Client: The target is an antirestriction protein from Vibrio: MITASIVPVQERFSFYPSITPNYQYLEQAVYHFSDRFITDYSGGYWEFVTLDNGGKFAYPEMGESVAVNNAYNCASASLSKEAAGICIWLIMLSNCAISAYHHGNSAELESLSEHHVLLMDYAREHAEWESIALVID

My starting minibinder is: MPRNARKLGSARVIYEDENGNERELRVLVFEDEDGIPVFFEDNREIRAEPSRYEVEVYEEDGEVVYVVRRRR

Backbone model:
């Protein structure tokens, strides 16, 4: 079983940089997909999460019934805020990996691929896996 | 439109490398513009071209598995 832990405030500054040197684009992509796919998303605080397998994700502080509508595959689900974050992060990681591939950045691509694998392992164990799987396609 | 086809998924890949050795890894697999599966190992792109490879895809215990074998 993969265990998730909230990143303490004093360690938040290193959360995104630990994934890739170009982490600003990852963070912007998270906000972009959240704005497009999460109903009533209006920004706000994000909890950062580390997994004991080395994976990472974040979720927005919202209610525990979050409507997510993936415009790319037309799938919709009502998810907990944690599961919504998992969906957004899997979508972000895969899309940023495609961008890294097109730009010839193989080191970044491999890092994003590893993080996607690790988060997917957690997602498959999640109680809301069926809804997560639907949303991420 | 960068998003095409089938896209991306974490999977287990069992493939025959250039030395004929069977290798197994867990990696993000995506499809390029031609729908050909692509993955990376040690910063090397491995593209499963149908002229060179035979690809089987199945699901085992909730995990997608790609078997990539060289054509004769």
């Amino acid at each position: 079983m993969i265990t998730a832990s909230i990143v303490p405030v004093q360690e938040r500054f290193s959360f995104y940089p630990s994934i890739t040197p170009n982490y600003q684009y990852l963070e912007q992509a998270v906000y972009h997909f959240s704005d497009r796919f999460i109903t009533d998303y209006s920004g706000g605080y994000w909890e950062f999460v580390t997994l004991d397998n080395g994976g990472k994700f974040a979720y927005p502080e919202m209610g525990e019934s979050v409507a997510v509508n993936n415009a790319y595959n037309c799938a919709s689900a009502s998810l907990s805020k944690e599961a919504a974050g998992i969906c957004i992060w899997l979508i972000m990681l895969s899309n940023c990996a495609i961008s890294a591939y097109h730009h010839g950045n193989s080191a970044e691509l491999e890092s994003l691929s590893e993080h996607h694998v690790l988060l997917m392992d957690y997602a498959r164990e999640h109680a809301e896996w069926e809804s997560i799987a639907l949303v991420i396609d | 439109m960068p998003r095409n086809a089938r896209k991306l998924g974490s999977a287990r890949v069992i493939y025959e490398d250039e030395n004929g050795n069977e290798r197994e890894l867990r990696v993000l697999v995506f499809e390029d513009e031609d729908g050909i599966p692509v993955f990376f190992e040690d910063n090397r792109e491995i593209r499963a071209e149908p002229s060179r490879y035979e690809v089987e895809v199945y699901e085992e215990d909730g995990e997608v598995v790609y078997v990539v074998r060289r054509r004769r």

Consultant: Every structure and binding outcome here comes from computation, not from measurement.

Client: Would replacing the binder's glycine 62 with tyrosine give me a better binder?

Consultant: No, it is predicted to be worse. Gly62 sits in a loop and only grazes the target's Arg124, and with tyrosine no reliable bound arrangement emerges. The loop may need glycine's flexibility or small size.

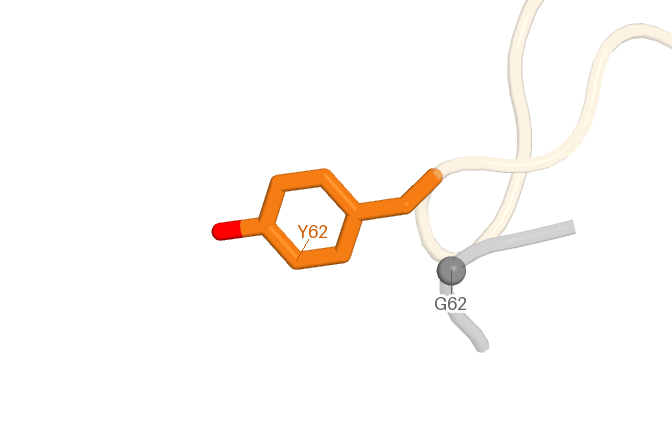
Glycine 62 to tyrosine, with no target residue near enough to draw; close-ups show old side chains in gray, new ones in orange and target residues in blue. The close-ups each come from a single predicted structure, whose polar contacts are dashed; the text follows the consensus of the predictions, so the two can differ.

Client: Estimate whether alanine 5 to isoleucine improves, impairs or maintains binding.

Consultant: It likely improves it greatly. Ala5, on the first strand, has no steady contact, whereas isoleucine packs against the target's Ile98 and Tyr101, plausibly covering a hydrophobic patch that alanine cannot reach. Other binder contacts shift: Leu8 leaves the target's Ser94 and Ile98, Lys7 picks up Ser94 and Ile136, and Phe30 trades Tyr101 for Ile98. This becomes the best design so far.

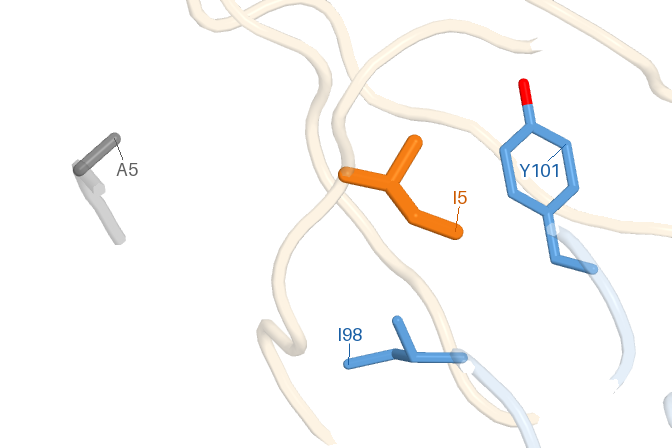
Alanine 5 to isoleucine beside target Ile98 and Tyr101, with the old binder laid onto the new pose.

Client: Consider lysine 7 to threonine on top of that. Does it raise, lower or preserve binding?

Consultant: It raises predicted binding, so we keep it. This first-strand lysine rests on the target's Ser94 and hydrogen-bonds to the backbone of Ile136; threonine retains just the Ser94 contact. The binder's Leu28 loses Ser94, but its Arg3 and Ser10 gain hydrogen bonds to the target's His102 and Val117, respectively. Threonine favors strands and may seat this one better.

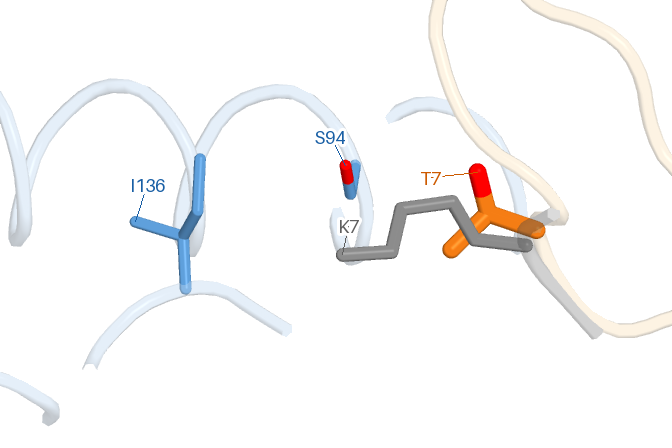
Lysine 7 to threonine, with target Ser94 and Ile136.

Client: Does phenylalanine 30 to methionine leave affinity intact?

Consultant: Predicted affinity actually increases, and this is now the best design so far. On the second strand, phenylalanine touches the target's Ala97, Ile98 and Leu109, and methionine only Ile98. Its flexibility may let neighbors settle: the binder's Ile5 reaches the target's His102, Phe40 takes over packing on Ser106 from Asn43, and Glu45 hydrogen-bonds to Tyr101.

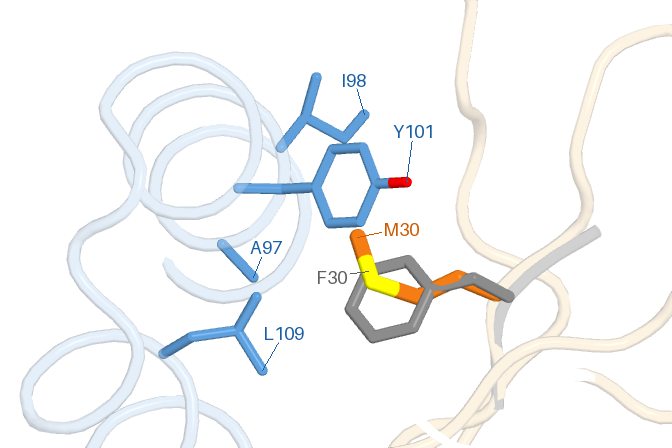
Phenylalanine 30 to methionine, with target Ala97, Ile98, Tyr101 and Leu109.

Client: Would ordering isoleucine 5 to valine give me a better binder than I have now?

Consultant: No, an equivalent one is predicted. Valine covers the same target residues, Ile98, Tyr101 and His102, though the binder's Asn43 and Glu45 each lose a contact. Either branched hydrophobic side chain seems sufficient. Isoleucine stays.

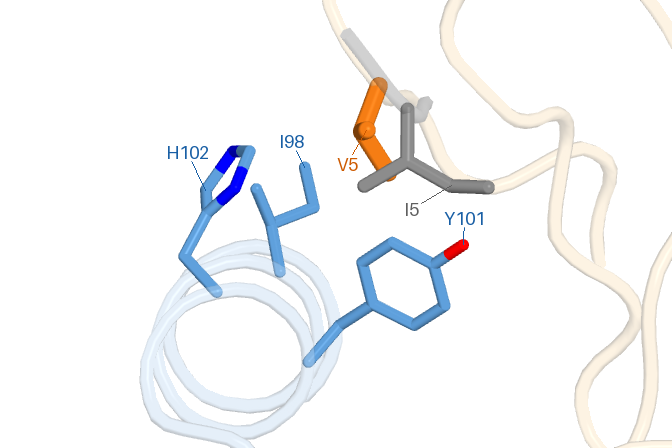
Isoleucine 5 to valine, with target Ile98, Tyr101 and His102.

Client: What is your estimate for arginine 47 to valine?

Consultant: It likely impairs binding severely. Arg47, on the fourth strand, has no steady target contact, yet the valine candidate has no dependable docking position. The contacts do not explain this.

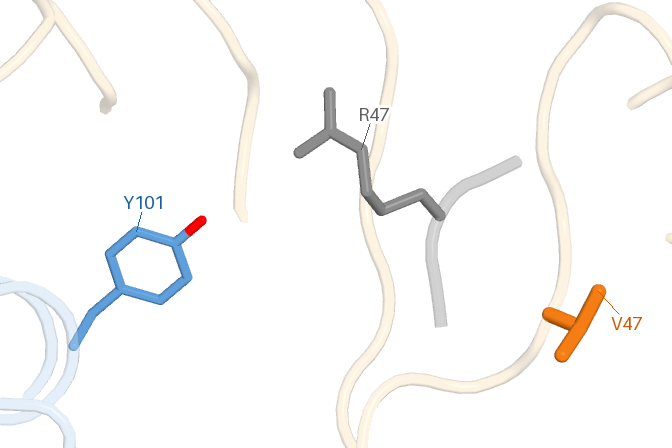
Arginine 47 to valine near target Tyr101, with the variant laid onto the earlier design's pose.

Client: Consider glutamate 41 to tyrosine. Which way does binding go?

Consultant: Down, in the prediction. Both residues, on the third strand, merely brush the target's Glu110, so the aromatic ring finds no new packing.

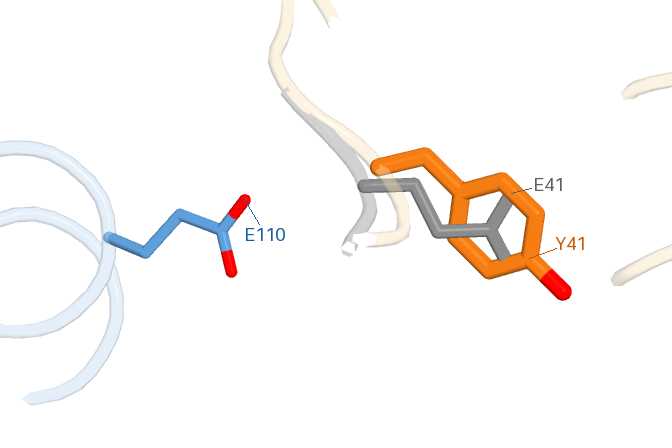
Glutamate 41 to tyrosine, with target Glu110.

Client: Does glutamate 41 to valine leave affinity intact?

Consultant: No, predicted affinity drops. Valine also only skims the target's Glu110, and the binder's Asn43 loses its hydrogen bond to Ser106. Both replacements remove a charge and add hydrophobic surface, so glutamate may suit an exposed position better. It stays.

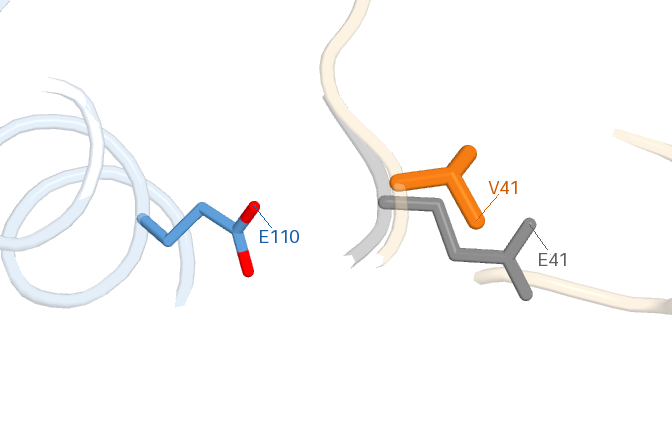
Glutamate 41 to valine, with target Glu110.

Client: Would arginine 47 to aspartate give me a better binder?

Consultant: No, a far worse one is expected. As with valine, a residue with no steady contact is replaced and the modelled docking becomes uncertain. Arginine's length or positive charge may support the binder's fold or its attraction to the target, but that is inference.

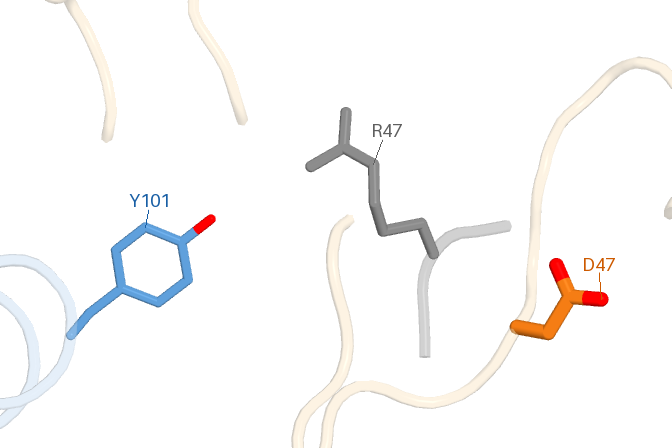
Arginine 47 to aspartate near target Tyr101, with the variant laid onto the earlier design's pose.

Client: Estimate the effect of phenylalanine 40 to leucine.

Consultant: It likely impairs binding. From the third strand, the ring spans the target's Tyr101, Ser106, Leu109 and Glu110, while leucine reaches only the last two. The binder's Asn43 swaps a hydrogen bond from Ser106 to Glu110, Asp42 loses its bond to Glu110, and Ile5 slips off His102. The broad ring apparently holds this region in place.

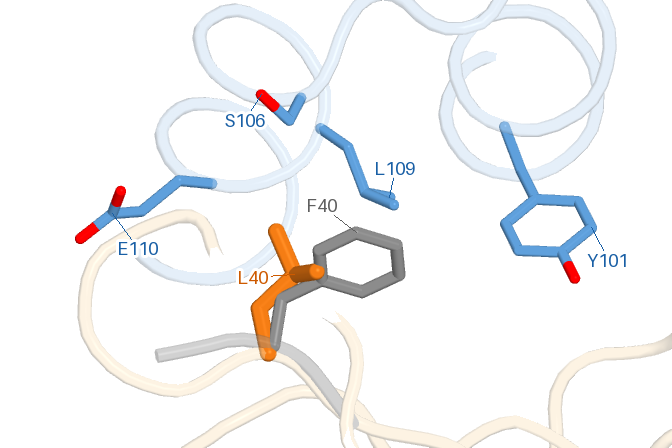
Phenylalanine 40 to leucine, with target Tyr101, Ser106, Leu109 and Glu110.

Client: Consider valine 27 to glycine. Does it raise, lower or preserve binding?

Consultant: It lowers predicted binding. Either residue lies at the fringe of the target's Ser113 and Val117, but the binder's Ile5, Ser10 and Phe40 each lose a contact, while Asn43 gains one. Glycine probably loosens the second strand and the sheet around it.

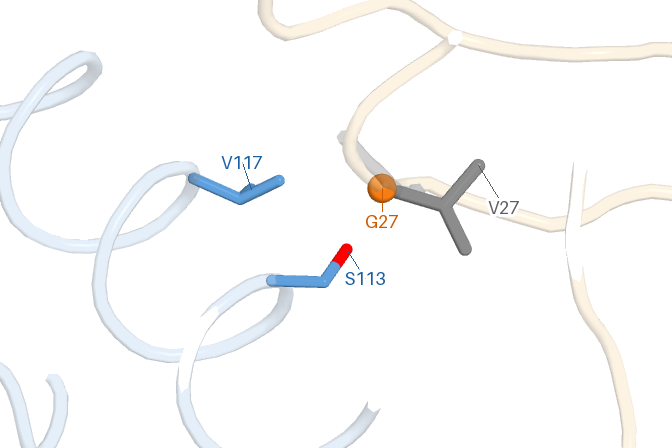
Valine 27 to glycine, with target Ser113 and Val117.

Client: Does arginine 3 to glutamine leave affinity intact?

Consultant: Yes, predicted affinity holds. In this loop, arginine now only grazes the target's His102, and glutamine grazes His102 and Tyr101. The charge seems dispensable, but with no gain we keep arginine.

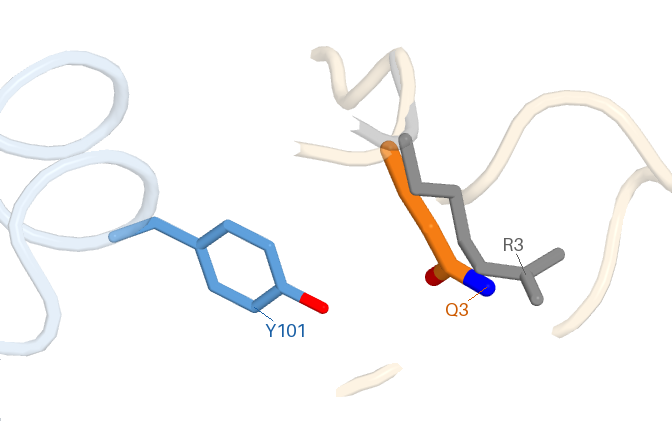
Arginine 3 to glutamine, with target Tyr101.

Client: Would ordering glutamate 45 to aspartate give me a better binder?

Consultant: No, it is predicted to be much worse. This fourth-strand glutamate both packs on the target's Tyr101 and hydrogen-bonds to it. Aspartate, one carbon shorter, keeps only the packing. The binder's Val38 gains contact with Tyr101, but Ser10 loses its bond to Val117. The charge is unchanged, so reach probably matters.

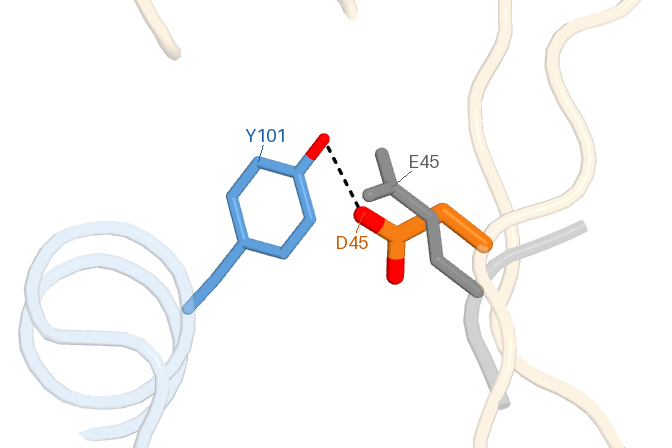
Glutamate 45 to aspartate, with target Tyr101.

Client: Estimate whether leucine 28 to valine improves, impairs or maintains binding.

Consultant: It likely impairs it sharply. Both residues, on the second strand, pack against the target's Ser113 and His116 and make a backbone hydrogen bond to Ser113. The contacts leave the drop unexplained, though the shorter valine may fill the space less snugly.

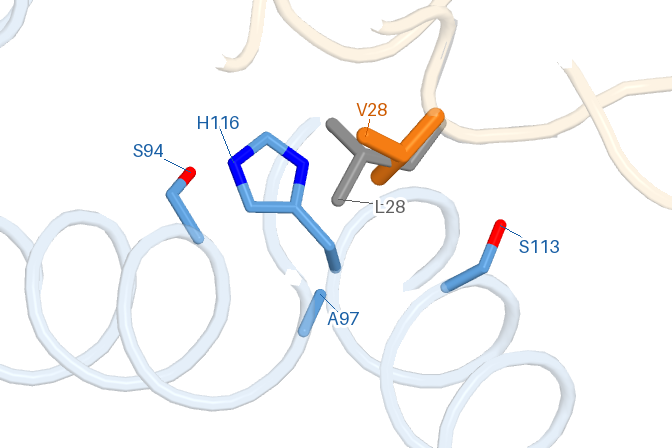
Leucine 28 to valine, with target Ser94, Ala97, Ser113 and His116.

Client: Consider aspartate 42 to alanine. What happens to binding?

Consultant: It is predicted to fall. This loop residue bonds to the target's Glu110 through its backbone, as does alanine, so no lost contact accounts for it. Aspartate often stabilizes turns and may do so here.

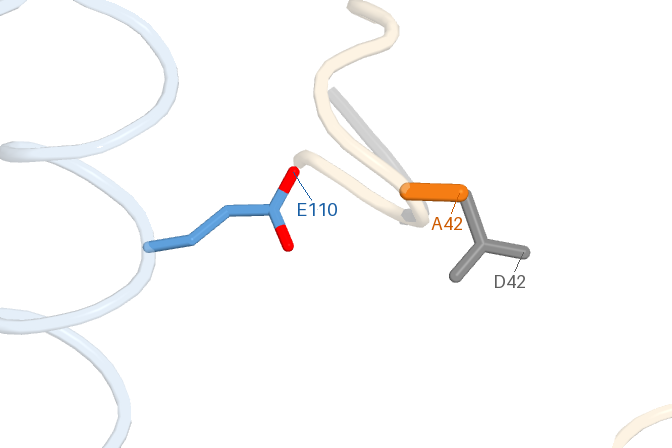
Aspartate 42 to alanine, with target Glu110.

Client: Does arginine 26 to leucine leave affinity intact?

Consultant: No, predicted affinity drops steeply. From the second strand, arginine lies against the target's Val117 and forms a salt bridge with Asp121, despite the like charge of Arg124 nearby. Leucine gives no trustworthy pose, which suggests the salt bridge is an anchor that hydrophobic packing cannot replace.

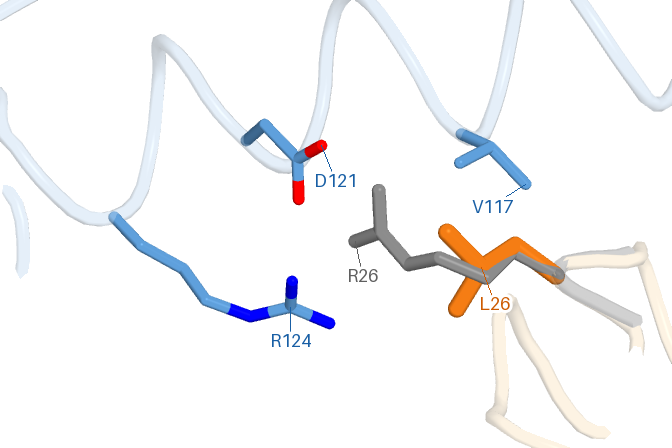
Arginine 26 to leucine, with target Val117, Asp121 and Arg124.

Client: Would serine 10 to threonine give me a better binder?

Consultant: No, a far worse one is predicted. This first-strand serine hydrogen-bonds to the target's His116 and the backbone of Val117, and nestles against Val117 and Met120. Threonine keeps the His116 bond and Val117 packing but loses the rest. Its extra methyl group probably crowds a tight site.

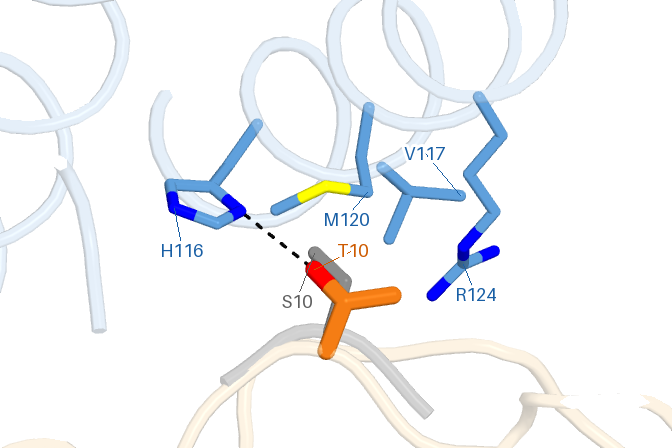
Serine 10 to threonine, with target His116, Val117, Met120 and Arg124.

Client: Which design is best overall?

Consultant: The one combining alanine 5 to isoleucine, lysine 7 to threonine and phenylalanine 30 to methionine. It is predicted to bind far better than the start, with a confidently modelled interface.

Its sequence is: MPRNIRTLGSARVIYEDENGNERELRVLVMEDEDGIPVFFEDNREIRAEPSRYEVEVYEEDGEVVYVVRRRR

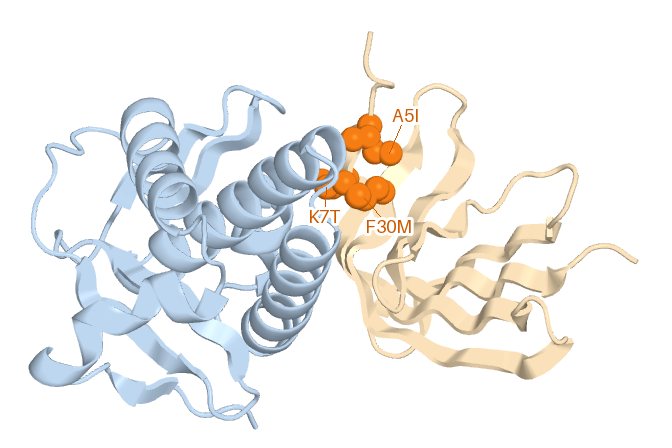
The final complex, with the target pale blue, the binder pale orange and side chains that differ from the start as orange spheres.

Client: So what does this target want from a binder?

Consultant: The predictions favor a sheet laid against the target's helices. Around the target's Ile98, Tyr101 and His102, they favor isoleucine or valine at binder position 5 and flexible methionine at 30, with threonine at 7 beside Ser94. Binder position 40 suits a broad aromatic ring, and 28 suits leucine against the target's Ser113 and His116.

The favored polar contacts are precise: a small serine at binder position 10 for the target's His116 and Val117, arginine at 26 for Asp121, and glutamate at 45 to reach Tyr101. The loop backbone at 42 and 43 bonds to the target's Glu110.

The predictions argue against shortening binder residues 28, 40 or 45, enlarging 10, or removing the charge at 26. They also favor keeping the binder's Val27, Glu41, Asp42, Arg47 and Gly62, whose side chains, if any, meet little of the target but may support the shape that presents the rest.